# Tuning a minibinder against the DnaJ J domain

The binder covered a largely helical surface on the J domain of the chaperone DnaJ from *Mesomycoplasma hyopneumoniae*. There, lysines and an arginine lay beside a patch of valine and aromatic side chains. Every structure and outcome below was computed, with nothing measured in a lab.

Target sequence: DFYKILGVEKSASLTEIKKAYRNLVNIYHPDKNTKKSAEEQKQAEAKFKEIQEAYEILSDETKRKQYDKFG

Starting binder, 88 residues: MSELERRVRRELVSILRDFLRDNPSISSRDRRSAEELIEVAKSGSPIEQLEKMNEIEDRTERAGPGEPDNRKLIEAIEELFDLLTKLI

Predicted structure:
Amino acid sequence: DFYKILGVEKSASLTEIKKAYRNLVNIYHPDKNTKKSAEEQKQAEAKFKEIQEAYEILSDETKRKQYDKFG
Amino acid sequence: MSELERRVRRELVSILRDFLRDNPSISSRDRRSAEELIEVAKSGSPIEQLEKMNEIEDRTERAGPGEPDNRKLIEAIEELFDLLTKLI
């Protein structure tokens, strides 16, 4: 569930989606995790990829409508 | 730095300079905030730029409706974020 991955409601505005993504990037971007253990870096990288995928779909109105219908 | 990063940085600076030129009546706080964004766009990593954008946006939103028109700065920050995502 992409909405859950970003921590926003299904009714979220694009502005809310952008802000949620910005906050999560600030936590999980590789540059923010360089001093953590290798395991923690791998987990953060996996989270970051999930966040990027969710954002790519939910930030595009056409892709978002398609996701809501089929997803 | 990559050519994409150099070009994005240049465009970020250009947008902020245009914002300052086009909005001479904004508060001194918002002017200073835009200047902070220019400096970090010139010299900070993409993540440092993101951190500054979040800080300024949060600070600006907390000022509330009694402050000078903060909407213009928030809209500029949203435009900057769209560009910055190309580097993230």

On the binder's third helix, E51 formed a salt bridge with target K32, E57 with target R22, and both D58 and E61 with target K19. On its fourth helix, F81 rested among target K18, Y21, R22 and Y55, while D82 paired with target K18. All substitutions were in the binder, and each variant was built from and compared with the current lead, the best design up to that point.

## 1. E57K/E61D

With E57K/E61D in helix 3, predicted affinity decreased. The two glutamates had formed salt bridges with target R22 and K19, and the variant could not be placed reliably. Lysine may have repelled the arginine, and the shorter aspartate may have reached its partner less easily. The starting design remained the lead.

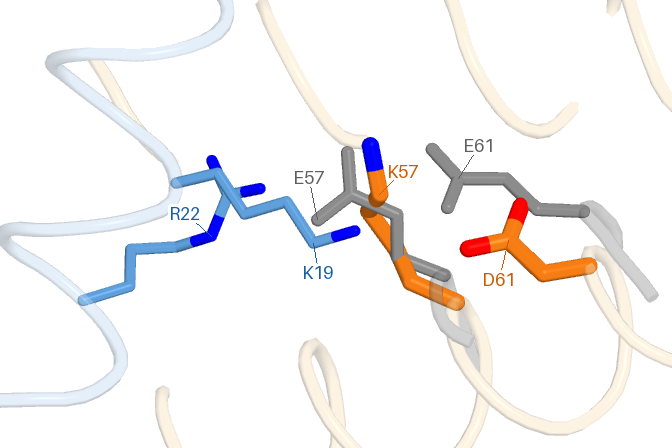
E57K/E61D beside target K19 and R22, with old side chains in gray, new ones in orange and target residues in blue. Here and below, any dashes link polar atoms that lie close in one sampled model; the discussion ignores those that don't recur across predictions.

## 2. N54Y/E57W

The helix 3 pair N54Y/E57W ranked worse. Binder N54 had hydrogen-bonded to target R22, and E57 had paired with its charge. No dependable binding geometry emerged for the variant, but two bulky rings plausibly crowded a site suited to smaller polar groups.

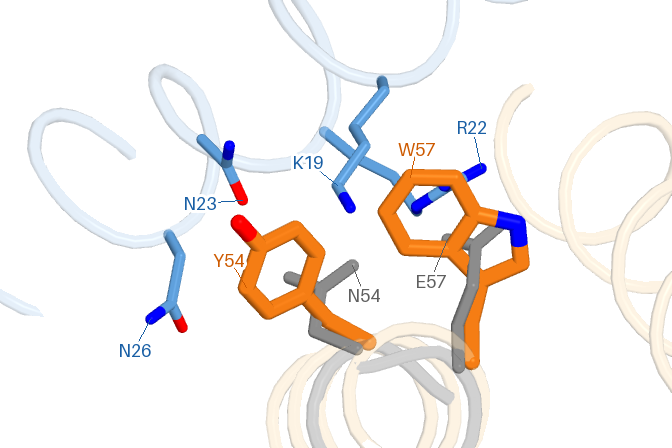
N54Y/E57W laid onto the lead's pose, near target K19, R22, N23 and N26.

## 3. F19A

Predicted affinity fell with F19A in helix 1. Binder F19 had made no lasting contact with the target, so the contacts did not explain the loss or the variant's uncertain placement. Removing a large hydrophobic ring may have loosened the binder's own fold.

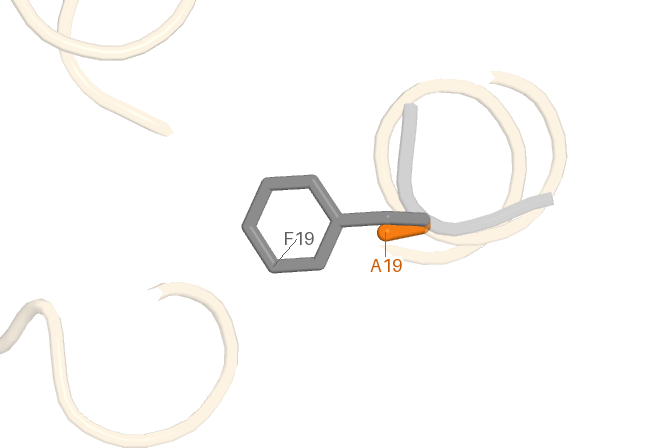
F19A laid onto the lead's pose, with no target residue close enough to draw.

## 4. I47P/D58E/I88R

The variant I47P/D58E/I88R ranked worse, and its position on the target was unresolved. In the lead, I47 lay against target H29 and K32, D58 paired with target K19, and the terminal I88 covered target V25 and F48. Proline could have disturbed helix 3, or arginine could have suited the hydrophobic patch poorly, but their effects were not separated from that of the longer acid.

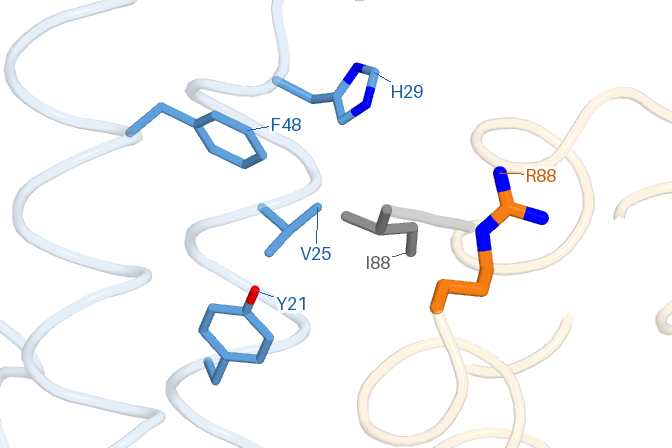
I88R laid onto the lead's pose, beside target Y21, V25, H29 and F48.

## 5. L50A/E51K/E78D

Predicted affinity rose sharply with L50A/E51K/E78D, which became the current lead. On helix 4, E78 had only grazed target T15. The shorter D78 hydrogen-bonded to it, packed against target T15 and K18, and made a backbone hydrogen bond to K18.

On helix 3, A50 kept leucine's contact with target R22 but lost V25, while K51 gave up the salt bridge to target K32 and merely brushed N26. Elsewhere, binder I47 gained contact with target N26, M53 with target R22, and N54 with the backbone of target K19. Shorter side chains may have let both helices settle closer, although no single substitution could be credited.

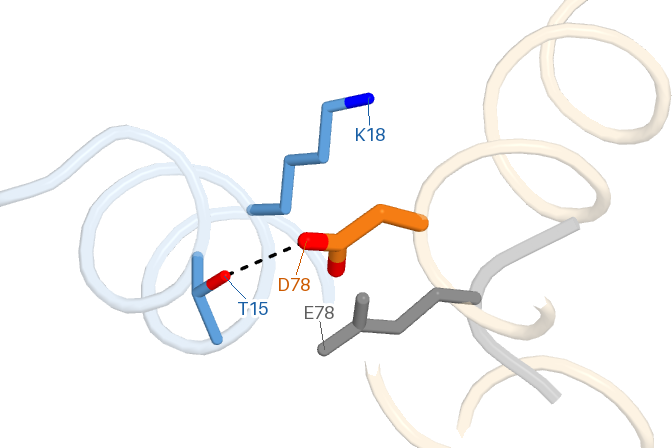
E78D with target T15 and K18.

## 6. A50L/D78N/F81L

Combining A50L/D78N/F81L caused a large decrease in predicted affinity. Binder L50 regained target V25, N78 kept the hydrogen bond to target T15 but lost the backbone bond to K18, and L81 no longer reached target Y55. Binder N54 also lost its hold on target K19.

New contacts, including a hydrogen bond from binder D82 to target Y55, did not compensate. Extra bulk at 50, lost charge at 78 and the missing ring at 81 were all possible causes.

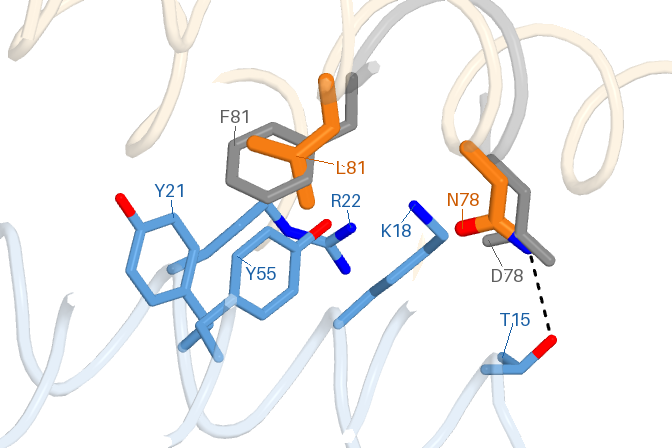
F81L and D78N among target T15, K18, Y21, R22 and Y55.

## 7. A50S/K51Q

A50S/K51Q, in helix 3, ranked far worse. Serine touched target R22 as alanine had, and Q51 turned a faint contact with target N26 into a hydrogen bond. However, binder I47 lost its packing against target N26, as did N54 against target K19. The new bond may have come at the cost of the neighbors' fit, or serine may have supported the helix less well than alanine.

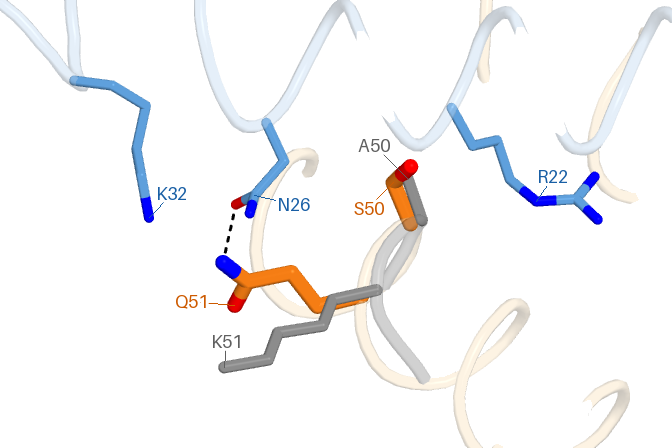
K51Q and A50S near target R22, N26 and K32.

## 8. E57Q

Predicted affinity increased with E57Q alone, and this helix 3 substitution was carried forward. Glutamate had formed a salt bridge with target R22, whereas glutamine hydrogen-bonded to that arginine and also lay against target K19. A negative charge was evidently unnecessary here. Given the earlier lysine and tryptophan variants, the position seemed to suit a medium-sized side chain able to accept a hydrogen bond.

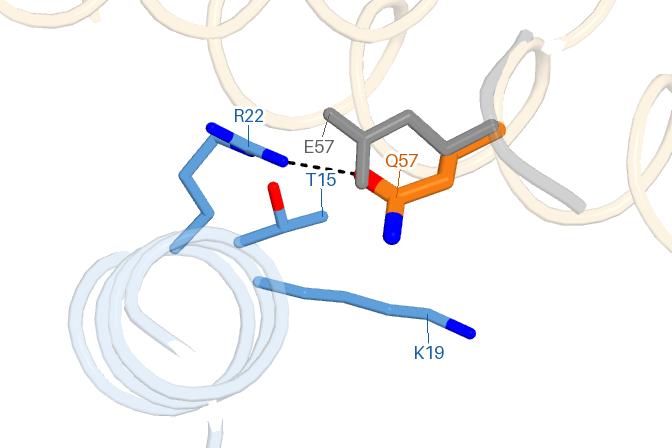
E57Q with target T15, K19 and R22.

## 9. N54V/D58E

With N54V/D58E in helix 3, predicted affinity fell steeply. Binder N54 had hydrogen-bonded to target R22, N23 and the backbone of K19, while D58 paired with target K19. The variant gave no trustworthy pose. Valine's side chain cannot form hydrogen bonds, making it a likely cause, though D58E had also appeared in an earlier losing variant.

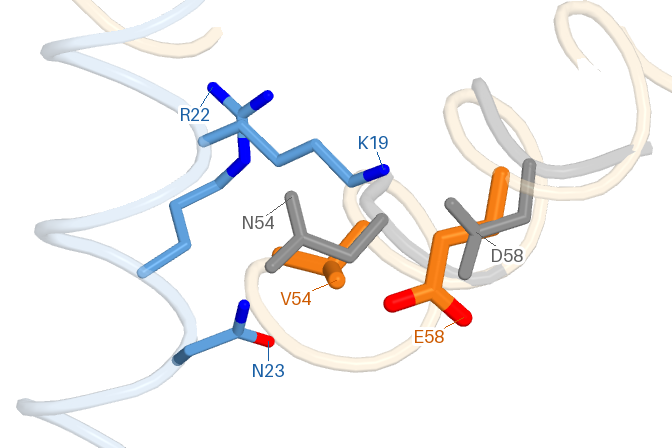
N54V/D58E laid onto the lead's pose, beside target K19, R22 and N23.

## 10. I47L/Q49V

I47L/Q49V, in helix 3, ranked better and became the current lead. Binder I47 had touched target N26, H29, D31 and K32. Leucine retained H29 and K32 and made a backbone hydrogen bond to N26, which binder K51 stopped touching. Position 49 had no persistent target contact before or after. Leucine's different branching may have eased the backbone into place, but an indirect contribution from V49 remained possible.

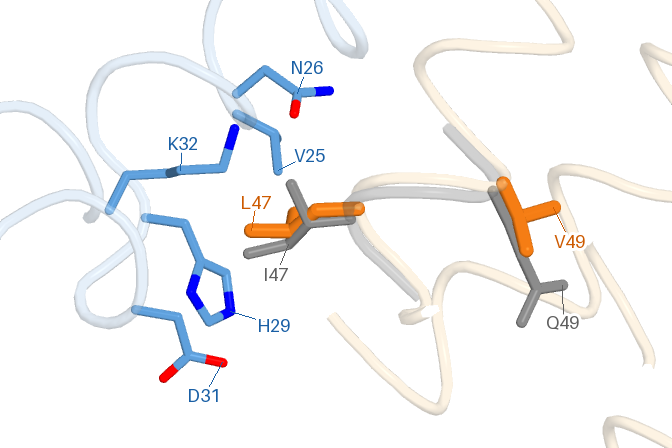
I47L/Q49V near target V25, N26, H29, D31 and K32.

## 11. E79R/T85V

Predicted affinity was essentially unchanged by E79R/T85V in helix 4, so the lead was kept. Neither charge at binder position 79 engaged the target steadily. Binder T85 had grazed target Y55, and the similarly sized valine grazed both Y21 and Y55, apparently too lightly to matter.

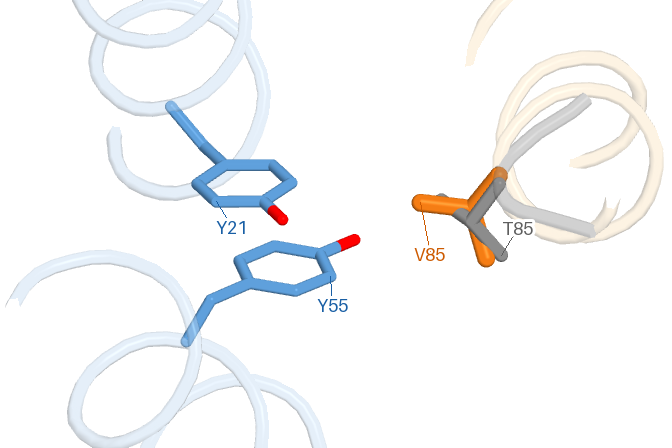
T85V beside target Y21 and Y55.

## 12. R59I

The single substitution R59I in helix 3 ranked far worse. Binder R59 had no regular partner on the target, and the variant could not be positioned with confidence, leaving the result unexplained by contacts. The arginine may have stabilized the helix carrying binder D58 and E61, a role that a branched hydrophobic residue might fill poorly.

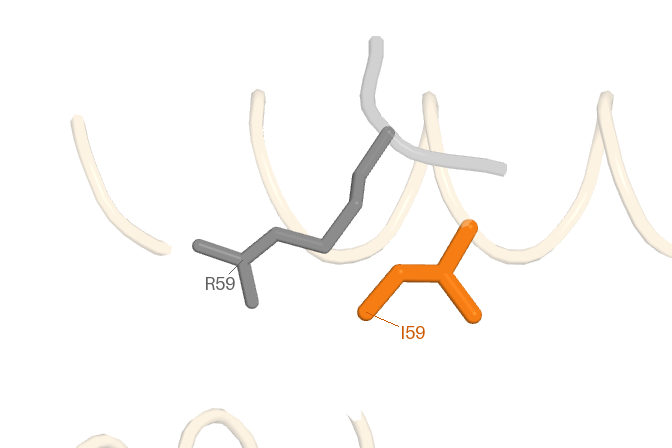
R59I laid onto the lead's pose, with no target residue near enough to show.

## 13. A50I/A63E

Predicted affinity decreased greatly with A50I/A63E, both in helix 3. Binder position 50 still touched target R22, and position 63 still had no steady contact. Yet binder L47 and I88 lost their backbone hydrogen bonds to target N26 and H29, respectively, and N54 lost its packing against target K19. Isoleucine may have wedged the surfaces apart, although A63E was not tested separately.

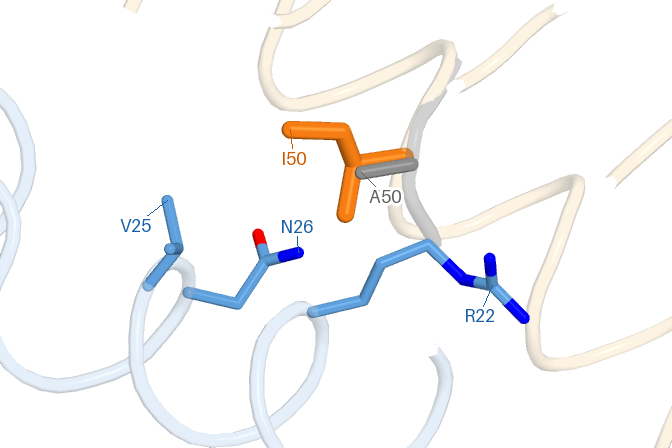
A50I with target R22, V25 and N26.

## 14. L47Q/D82I

L47Q/D82I, spanning helices 3 and 4, ranked far worse. Binder Q47 lacked leucine's backbone bond to target N26 and instead hydrogen-bonded to the backbone of target H29. Binder I82 exchanged a salt bridge with target K18 for packing against Y21 and Y55.

The binder also shifted, with its D78 leaving target T15 to pair with K18 and R22. These new salt bridges apparently could not make up for the arrangement they replaced.

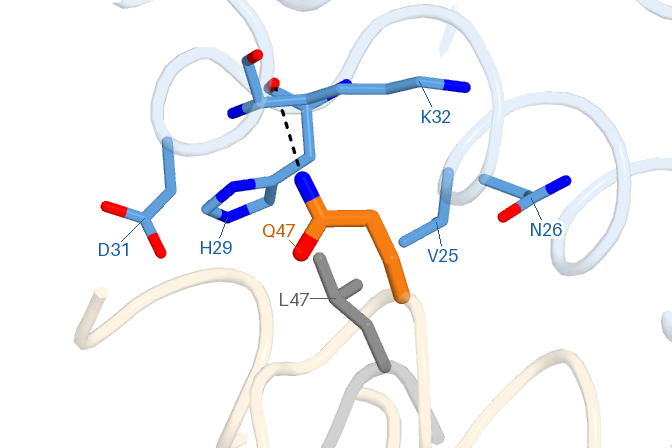
L47Q among target V25, N26, H29, D31 and K32.

## 15. T85V

On its own, T85V left predicted affinity about level and was not kept. Valine again skimmed target Y21 and Y55, where threonine had skimmed only Y55, and binder L47 gained contact with target V25. This suggested that the threonine hydroxyl mattered little at this edge of helix 4.

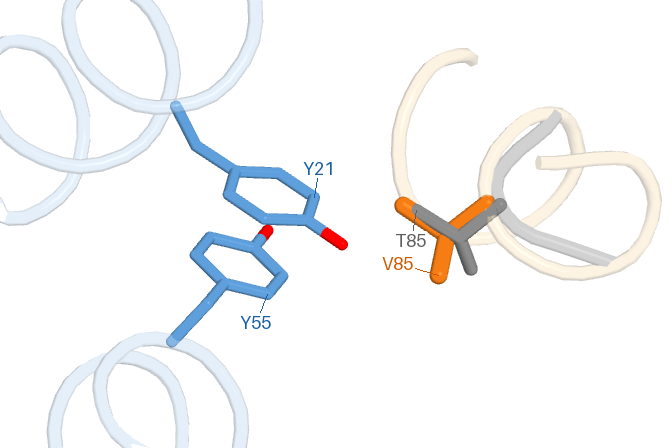
T85V with target Y21 and Y55.

## 16. E39Q

E39Q in helix 2 ranked about the same as the current lead, which stayed in place. Neither side chain made a sustained target contact, so this charge appeared dispensable.

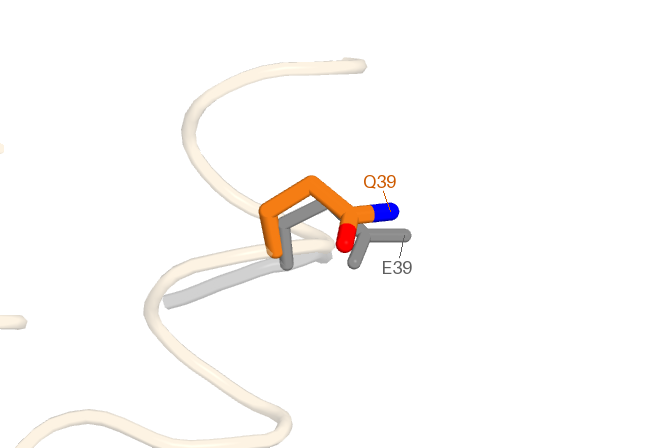
E39Q, with no target residue close enough to draw.

## 17. S25N

With S25N in a binder loop, predicted affinity held roughly steady, and the lead was retained. One small polar residue replaced another, and neither touched the target consistently.

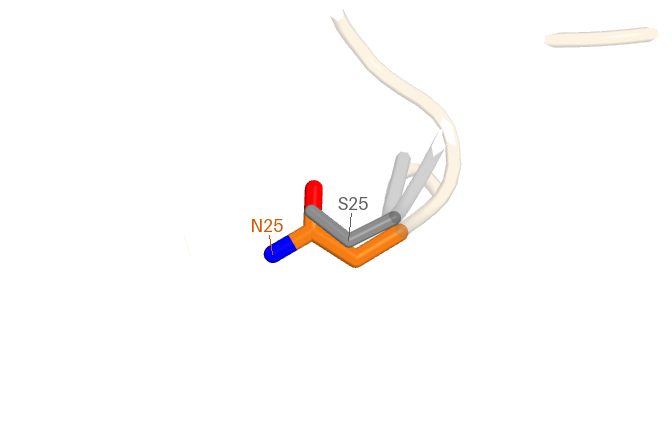
S25N, with no target residue near enough to show.

## The resulting design

The best design overall was variant 10, which carried I47L/Q49V/L50A/E51K/E57Q/E78D and ranked far better than the start, with a confidently predicted interface.

Final sequence: MSELERRVRRELVSILRDFLRDNPSISSRDRRSAEELIEVAKSGSPLEVAKKMNEIQDRTERAGPGEPDNRKLIEAIDELFDLLTKLI

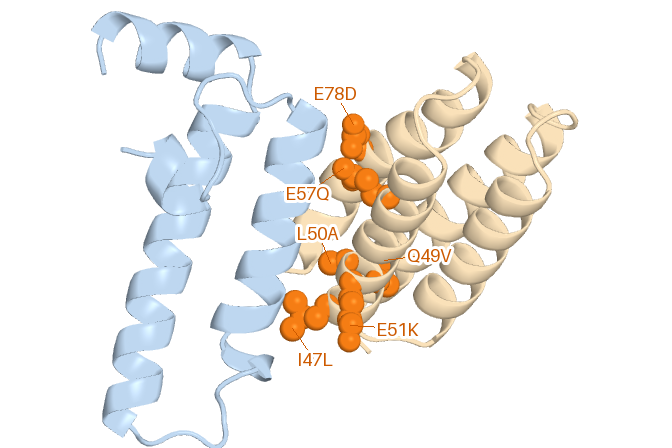
The final complex, with the target in pale blue, the binder in pale orange and side chains that differ from the start as orange spheres.

## What this target wants from a binder

The predictions favored polar and acidic partners for target K18, K19 and R22. On binder helix 3, that meant asparagine at 54 as a hydrogen-bonding hub, glutamine at 57 beside target R22, and the acids D58 and E61 facing target K19. On helix 4, it meant a short aspartate at 78 against target T15, an aromatic ring at 81 reaching target Y21 and Y55, and an acid at 82 for target K18.

Around this center, the favored binder had leucine at 47 against target H29 and K32, a small alanine at 50 beside target R22, and a hydrophobic residue at 88 over target V25. Of these preferences, only glutamine at 57 was isolated by a single substitution.

The predictions argued against variants that enlarged position 50, put hydrophobic residues at 54, placed bulk or positive charge at 57, or removed the acids at 78 or 82. Binder positions 25, 39, 79 and 85 tolerated the substitutions tried. Binder F19 and R59 were best kept despite having no steady target contact, possibly because they supported the fold that presented the interface.